# Nanobody recognition of a putative polyhydroxyalkanoic acid system protein

The target is a putative polyhydroxyalkanoic acid system protein (PHA_gran_rgn) from Hyphomicrobiales.

Target sequence: MSKPIIIVIPHQLGRAEAGRRLKSGLAGIETTLRDKLPILEQTWTEDHLEFRIRLFGYATGGSIDVEDDAVRLLVQLPWPLAVLASKATALIQKQGRTMLEKK

Starting nanobody, numbered sequentially along the chain: EVQLVESGGGLVQPGGSLRLSCAASGYTFPFPIMGWYRQAPGKGREFVAAILVGGITNYADSVKGRFTISRDNSKNTVYLQMNSLRAEDTAVYYCAAEPEDNPFIIYWGQGTQVTVSS

Co-folded model of the target and the binder:
Amino acid sequence: MSKPIIIVIPHQLGRAEAGRRLKSGLAGIETTLRDKLPILEQTWTEDHLEFRIRLFGYATGGSIDVEDDAVRLLVQLPWPLAVLASKATALIQKQGRTMLEKK
Amino acid sequence: EVQLVESGGGLVQPGGSLRLSCAASGYTFPFPIMGWYRQAPGKGREFVAAILVGGITNYADSVKGRFTISRDNSKNTVYLQMNSLRAEDTAVYYCAAEPEDNPFIIYWGQGTQVTVSS
Repeated sequence: MSKPIIIVIPHQLGRAEAGRRLKSGLAGIETTLRDKLPILEQTWTEDHLEFRIRLFGYATGGSIDVEDDAVRLLVQLPWPLAVLASKATALIQKQGRTMLEKK
Repeated sequence: EVQLVESGGGLVQPGGSLRLSCAASGYTFPFPIMGWYRQAPGKGREFVAAILVGGITNYADSVKGRFTISRDNSKNTVYLQMNSLRAEDTAVYYCAAEPEDNPFIIYWGQGTQVTVSS
């Protein structure tokens, strides 16, 4: 039974700009590392992303919701990968804040 | 600078065995996850086997019972013992490692060719 990671990244960009930056950042990673990333699928619906990844044979999934003042990320980690949860959370929050900082 | 170097590939007859090794350098702690992927010509990279630092293993269904993954944490080295090899195992085998400090990065080796042919 996996334990979900819930991450909230505040921003002051508004929904449209936060969504644009997130889509651009994810597209850049996907383009640069397409053959090396374990991403099985991504499905955007307006301000909601559902994704699935496979990492070392473990399948996981999650979602990202873009709101006016925050981005909310939910990721399910399979039990064997739970050892990575706290560091993954901290890194996602750090990188997400960087991506969503006003400039 | 993290580097993964594979060795042990080659040409082998069906039913034969090979042992792959992958040594990591430039990383101070044992990787939480090390493993192997493979890529046959014209196909995407496919998961083969993984081993966590605690010893938990995972295998693709196509290799279960024939391949055994192991690791030596003191050397940051992962091994893949491949038995009962079949023609469909022919591929470039890539070592992969997940660092503790950045889960968005997978380090990859340059690959080693395994060819199973009679």

All structures and binding effects here are computational predictions, not experimental measurements.

## 1. p.Ala96Val

With p.Ala96Val in CDR3, the modelled complex seems more loosely bound. Ala96 rests against target Phe56, whereas the valine variant cannot be placed reliably. A branched side chain may crowd the ring. The starting design remains the reference, the best design so far.

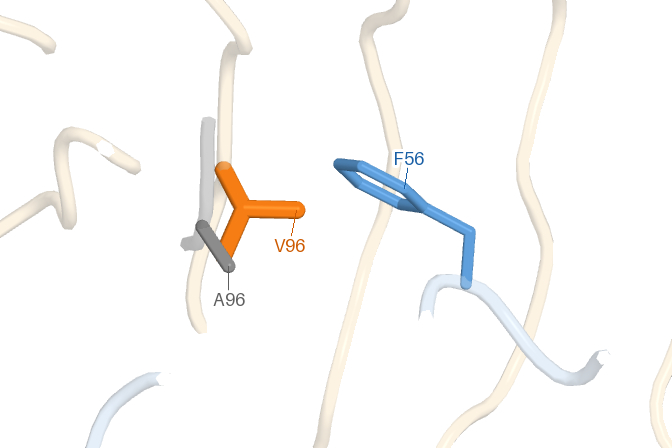
Binder edit p.Ala96Val beside target Phe56, with the old side chain gray, the new one orange and target residues blue. Here and below, any dashes link polar atoms that lie close in one sampled model; the text goes by what most predictions agree on, which may be fewer bonds.

## 2. p.Tyr107Asp

Variant p.Tyr107Asp, in CDR3, has higher predicted affinity than the reference. Tyr107 has no lasting contact, but aspartate forms a salt bridge with target Lys36. Binder Ile105 also meets that lysine, Ile106 makes a backbone-to-backbone hydrogen bond with it, and Trp108 bonds to the backbone of target Asp35. The charge pair probably anchors this stretch to the target loop. This variant becomes the reference.

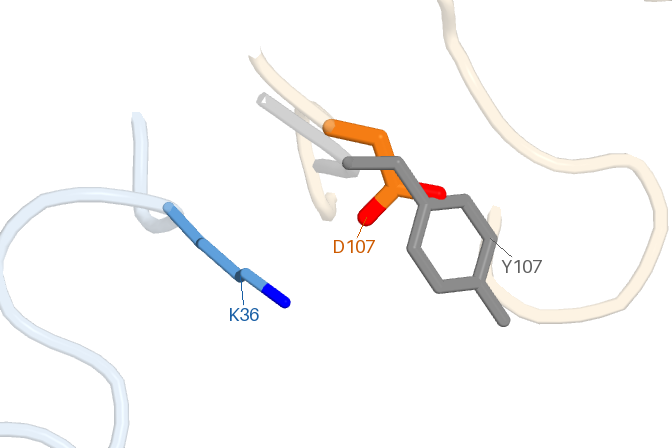
Binder edit p.Tyr107Asp with target Lys36.

## 3. p.Leu52Glu

The p.Leu52Glu variant is predicted to be a weaker binder than the reference. In CDR2, Leu52 lies against target Pro80, while glutamate finds no stable partner. The salt bridge from binder Asp107 to target Lys36 also disappears. A carboxylate seems ill suited to this nonpolar patch, and leucine stays.

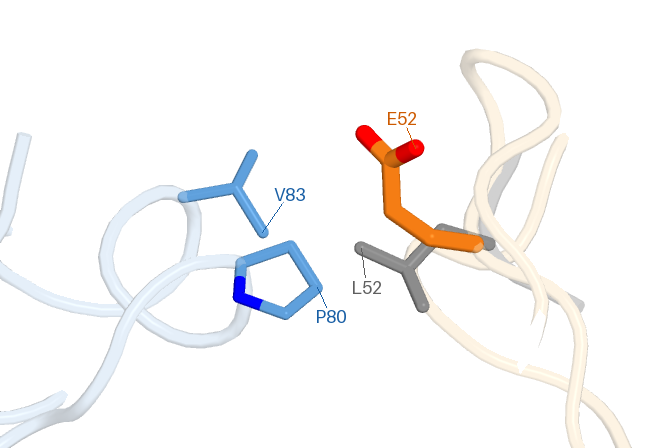
Binder edit p.Leu52Glu with target Pro80 and Val83.

## 4. p.Asn58Asp

The p.Asn58Asp variant's computed affinity decreases sharply. Binder Asn58, in CDR2, hydrogen-bonds to the backbone of target Phe56 and leans on target Tyr58. With aspartate, no dependable binding arrangement emerges. The shapes are similar, so the added charge or the loss of the amide's hydrogen-bond donor may be responsible. Asparagine stays.

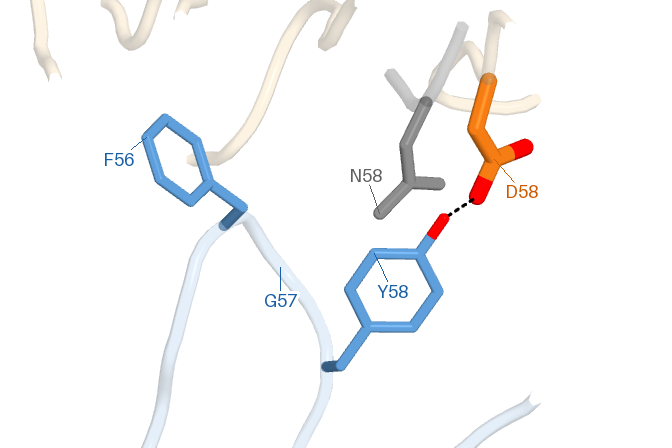
Binder edit p.Asn58Asp with target Phe56, Gly57 and Tyr58.

## 5. p.Ile33Thr

After p.Ile33Thr in CDR1, predicted affinity roughly holds. Both side chains touch target Phe56, suggesting that a smaller branched residue suffices. Binder Asn102 replaces Pro103 against target Leu91, and Glu100 loses its salt bridge with target Lys87. With no clear gain, the reference is unchanged.

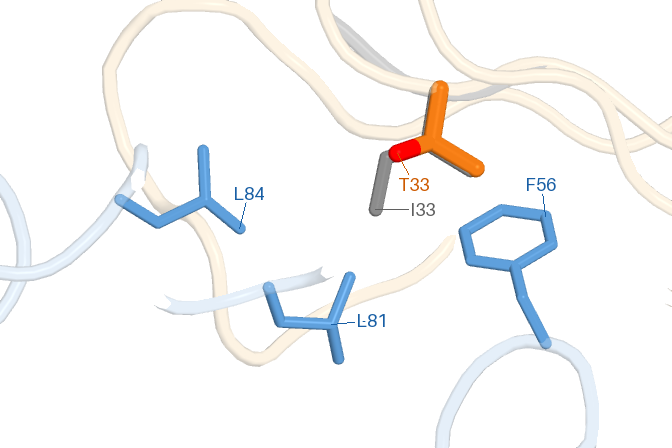
Binder edit p.Ile33Thr with target Phe56, Leu81 and Leu84.

## 6. p.Phe104Tyr

The predicted affinity of the p.Phe104Tyr variant comes out behind the reference. Phe104, in CDR3, nestles among target Ile53, Leu77 and Ala88, but tyrosine only grazes target Leu33. Neighbouring Pro103 leaves target Lys87 and Ala88. Burying a hydroxyl among nonpolar residues is probably costly, and the edit is dropped.

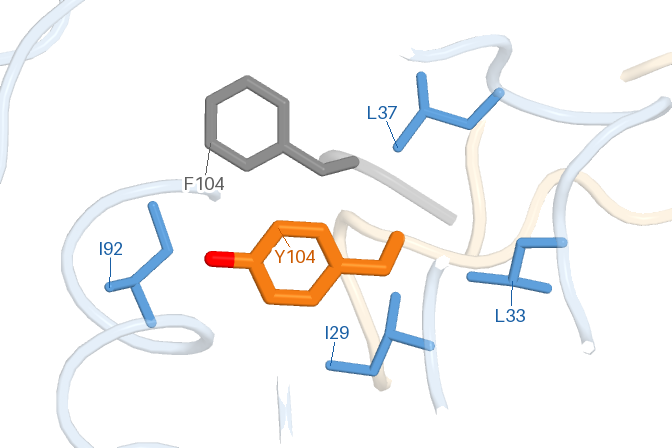
Binder edit p.Phe104Tyr with target Ile29, Leu33, Leu37 and Ile92, the old binder laid onto the new pose.

## 7. p.Leu52Trp

With p.Leu52Trp, the modelled complex seems more tightly bound. Tryptophan keeps leucine's contact with target Pro80, adds a hydrogen bond to its backbone and reaches target Tyr58. Binder Phe104 also gains target Leu55. Unlike glutamate, the indole offers a broad nonpolar face and a hydrogen-bond donor, which plausibly explains the gain. This variant, which retains Asp107, becomes the reference.

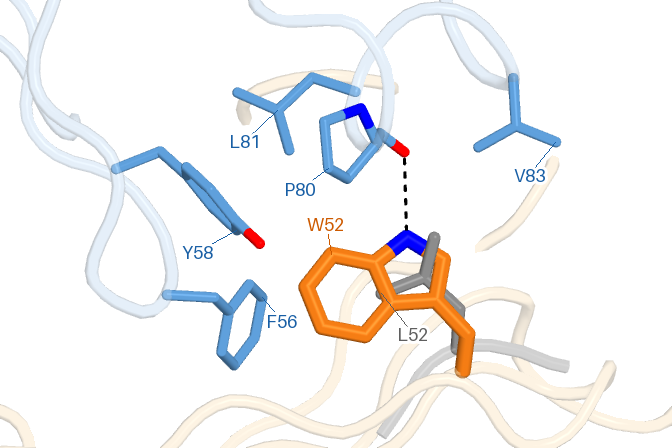
Binder edit p.Leu52Trp with target Phe56, Tyr58, Pro80, Leu81 and Val83.

## 8. p.Ile106Gln

Variant p.Ile106Gln, in CDR3, has far lower predicted affinity than the reference. Ile106 combines its backbone bond to target Lys36 with side-chain contact to target Leu55. Glutamine merely brushes these residues and target Phe56, which loses its packing with binder Tyr37, Ala96 and Glu98. The edit appears to unsettle both the loop and the fit around that ring, and is discarded.

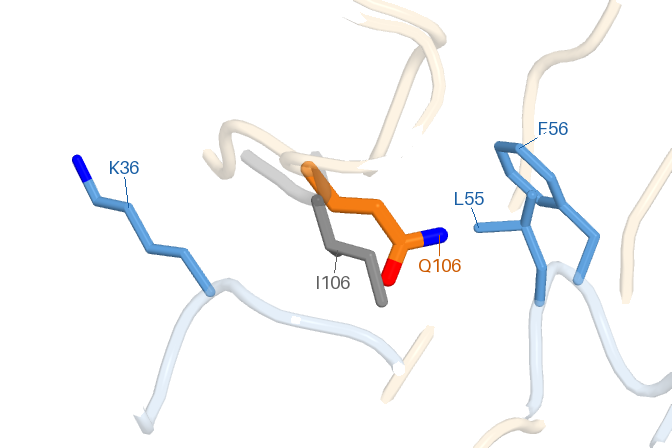
Binder edit p.Ile106Gln with target Lys36, Leu55 and Phe56.

## 9. p.Gly35Leu

The p.Gly35Leu variant is predicted to be a much weaker binder than the reference. Gly35, in CDR1, only skims target Phe56, and with leucine the complex has no trustworthy model. Glycine's lack of a side chain probably leaves room that the ring needs. It is retained.

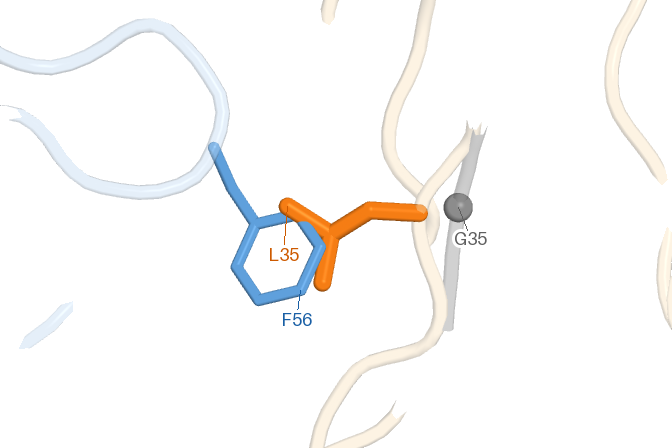
Binder edit p.Gly35Leu with target Phe56, the variant laid onto the earlier design's pose.

## 10. p.Ile106His

The p.Ile106His variant's computed affinity decreases greatly. Histidine keeps the contact with target Leu55 and reaches target Phe56, but lacks the backbone bond to target Lys36. Binder Tyr37 and Ala96 again stop packing against Phe56. Reaching the ring seemingly cannot offset disturbing its other partners, and the reference stands.

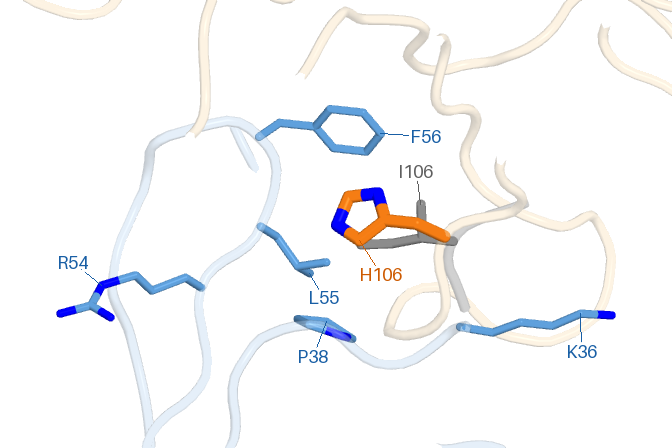
Binder edit p.Ile106His with target Lys36, Pro38, Arg54, Leu55 and Phe56.

## 11. p.Asn58Ile

As a result of p.Asn58Ile, predicted affinity falls steeply. No credible docking position replaces the one in which asparagine bonds to the backbone of target Phe56 and touches target Tyr58. Isoleucine is uncharged, so aspartate's charge is unlikely to be the whole story: neither side chain can donate a hydrogen bond. The edit is set aside.

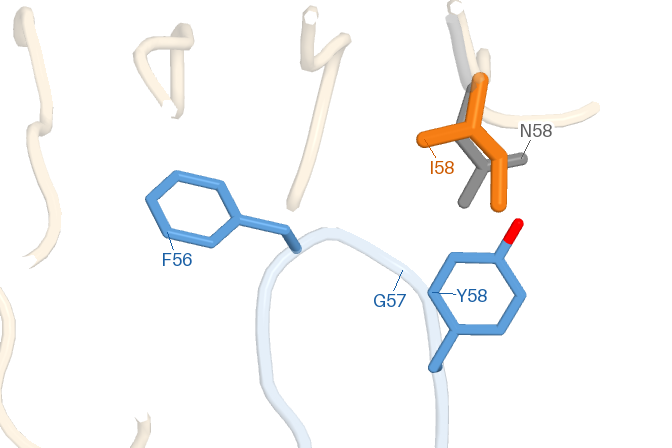
Binder edit p.Asn58Ile with target Phe56, Gly57 and Tyr58, the variant laid onto the earlier design's pose.

## 12. p.Glu100Asp

Set against the reference, the predicted affinity of p.Glu100Asp, in CDR3, comes out behind. Aspartate preserves the salt bridge with target Lys87, trading glutamate's packing against it for a backbone hydrogen bond. Binder Phe104 leaves target Leu55 and Leu77 while gaining target Ile92. The shorter side chain may pull the loop out of its preferred position. Glutamate stays.

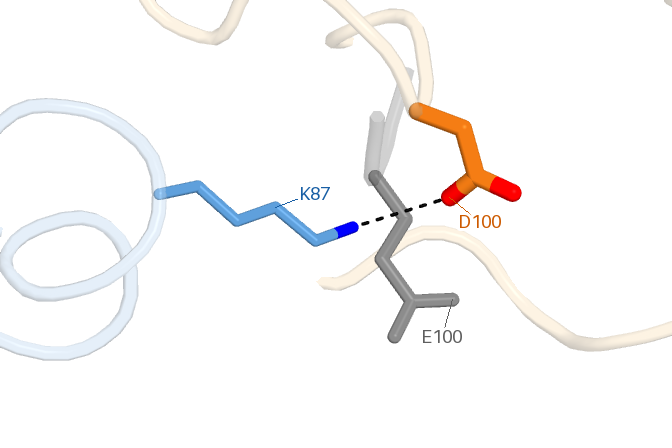
Binder edit p.Glu100Asp with target Lys87.

## 13. p.Glu98Asp

With p.Glu98Asp in CDR3, the modelled complex seems much more loosely bound. Glu98 spans target Phe56 and Leu84. Aspartate keeps only Leu84 and pairs with target Lys87, which binder Glu100 gives up. Binder Ala96 also loses Phe56. The shorter residue apparently sacrifices nonpolar contact for a salt bridge the binder already had, and it is not kept.

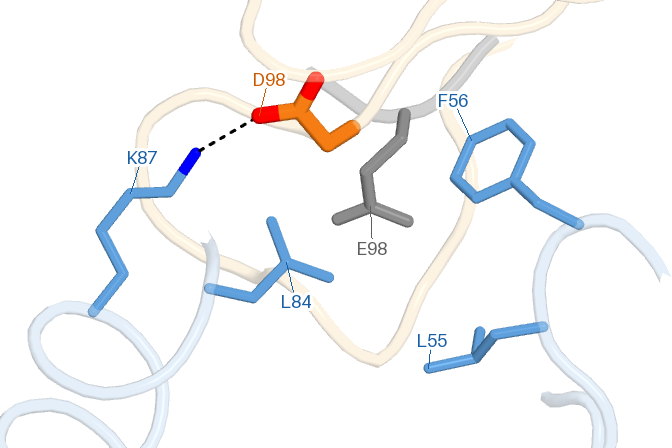
Binder edit p.Glu98Asp with target Leu55, Phe56, Leu84 and Lys87.

## 14. p.Ile106Leu

Variant p.Ile106Leu has much lower predicted affinity than the reference. Leucine contacts target Leu55 and Phe56, yet the backbone bond to target Lys36 vanishes, along with binder Ala96's contact with Phe56. Since leucine is an isomer of isoleucine, shape seems to matter beyond hydrophobicity. Isoleucine's branching near the backbone may favor the bonded conformation, and it stays.

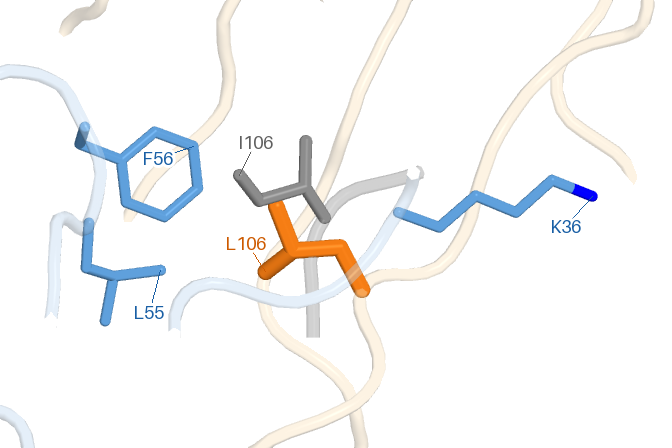
Binder edit p.Ile106Leu with target Lys36, Leu55 and Phe56.

## 15. p.Asn58Phe

The p.Asn58Phe variant is predicted to be a far weaker binder than the reference. An aromatic ring could in principle stack on target Tyr58, but the model settles on no convincing complex. Like aspartate and isoleucine, phenylalanine cannot supply the amide's hydrogen bond to the backbone of target Phe56, the likely common cause. The reference is unchanged.

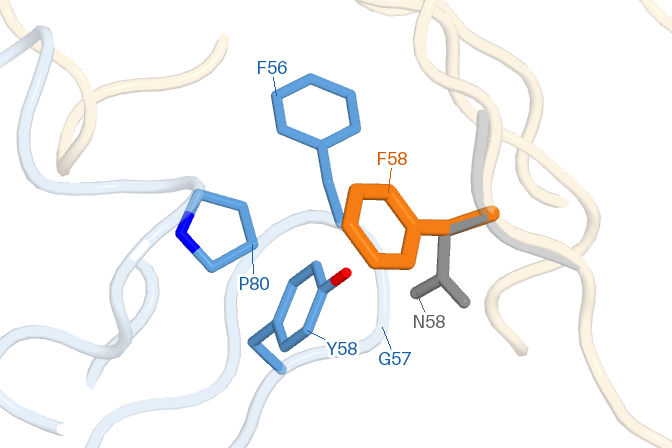
Binder edit p.Asn58Phe with target Phe56, Gly57, Tyr58 and Pro80, the variant laid onto the earlier design's pose.

## 16. p.Ile106Pro

The p.Ile106Pro variant's computed affinity decreases substantially. Proline touches target Leu55 and Phe56, but it restricts the backbone and has no amide hydrogen. As with glutamine, histidine and leucine, the bond to target Lys36 and binder Ala96's contact with Phe56 are both lost, suggesting that isoleucine positions the whole segment. The edit is dropped.

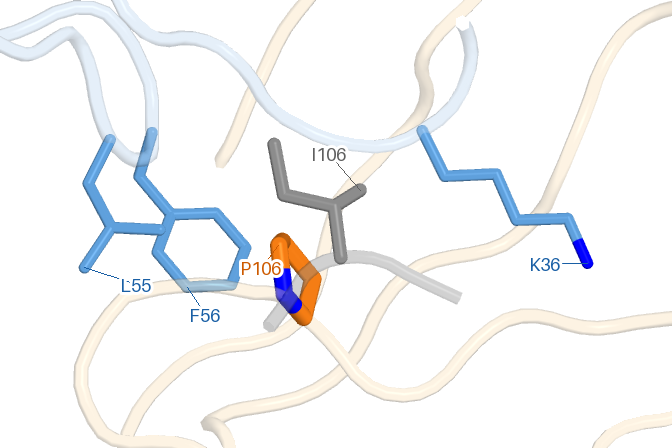
Binder edit p.Ile106Pro with target Lys36, Leu55 and Phe56.

## 17. p.Glu98Tyr

As a result of p.Glu98Tyr, predicted affinity drops sharply. Tyrosine adds target Leu55 to glutamate's contacts with Phe56 and Leu84. However, binder Phe104 loses target Leu55 and Leu77, and Pro103 loses target Lys87. The rigid, bulky ring may displace the tip of CDR3. The reference stands.

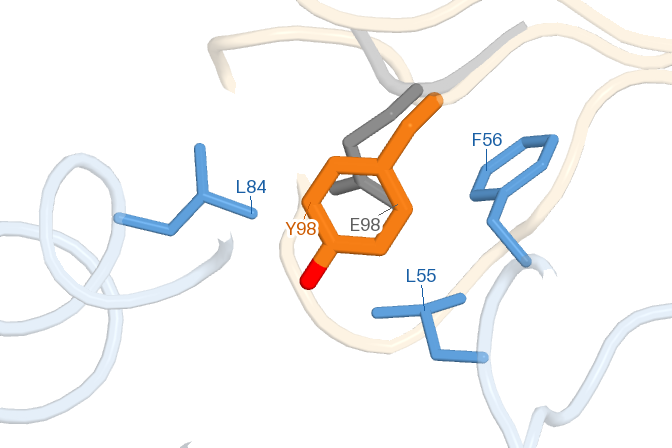
Binder edit p.Glu98Tyr with target Leu55, Phe56 and Leu84.

## 18. p.Glu98Met

The predicted affinity of the p.Glu98Met variant comes out ahead of the reference. Methionine touches target Leu55, Phe56 and Leu84, just as tyrosine does, so these partners alone do not explain the difference. It probably succeeds by offering glutamate's reach and flexibility without charge or a bulky ring. Binder Trp52 shifts its hydrogen bond from target Pro80 to Tyr58 and gains target Leu81 and Val83. This variant becomes the reference.

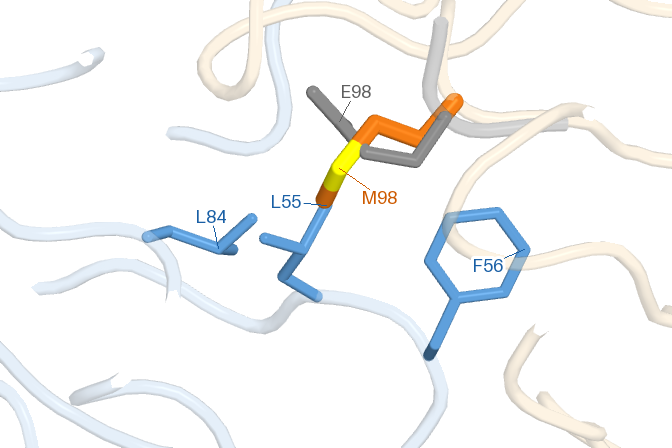
Binder edit p.Glu98Met with target Leu55, Phe56 and Leu84.

## What the target asks of a binder

The best design carries p.Tyr107Asp, p.Leu52Trp and p.Glu98Met. It is predicted to bind far better than the starting nanobody, with moderate confidence in the modelled interface.

Final sequence: EVQLVESGGGLVQPGGSLRLSCAASGYTFPFPIMGWYRQAPGKGREFVAAIWVGGITNYADSVKGRFTISRDNSKNTVYLQMNSLRAEDTAVYYCAAMPEDNPFIIDWGQGTQVTVSS

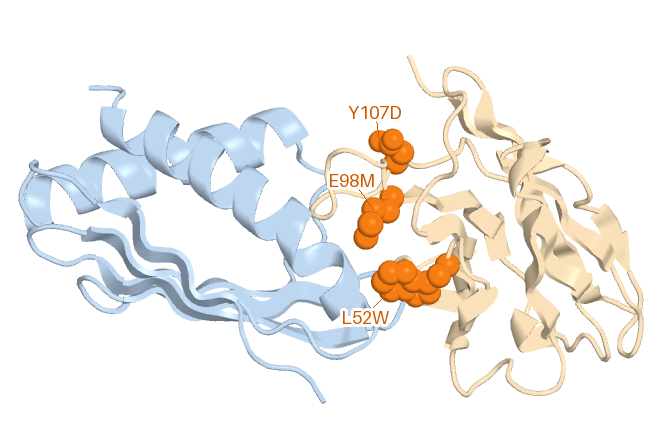
The whole final complex, with the target pale blue, the binder pale orange and side chains that differ from the start as orange spheres.

The predictions favor a close fit around target Phe56, provided by binder Ile33, Tyr37, Phe47, Ala96 and Met98, among others. Positions 35 and 96 are best kept small, while 33 tolerates threonine. Position 98 favors a long, flexible, nonpolar side chain. Binder Asn58 and Tyr37 supply hydrogen bonds to the target loop's backbone, and none of the replacements tried for asparagine is tolerated.

On either side, the models favor tryptophan at binder position 52, against target Tyr58 and the helix beginning at Pro80, and phenylalanine at 104, against target Ala88, Leu91 and Ile92. Acidic residues do best facing lysines: binder Asp107 with target Lys36, and binder Glu100 with target Lys87. Position 106 favors isoleucine, the only residue tried that keeps the backbone bond to target Lys36.

The changes to avoid, by these predictions, are crowding target Phe56, putting a charge or hydroxyl on the nonpolar patches at binder positions 52 and 104, shortening the acids at 98 and 100, and gaining a local contact at the expense of the surrounding loop's fit.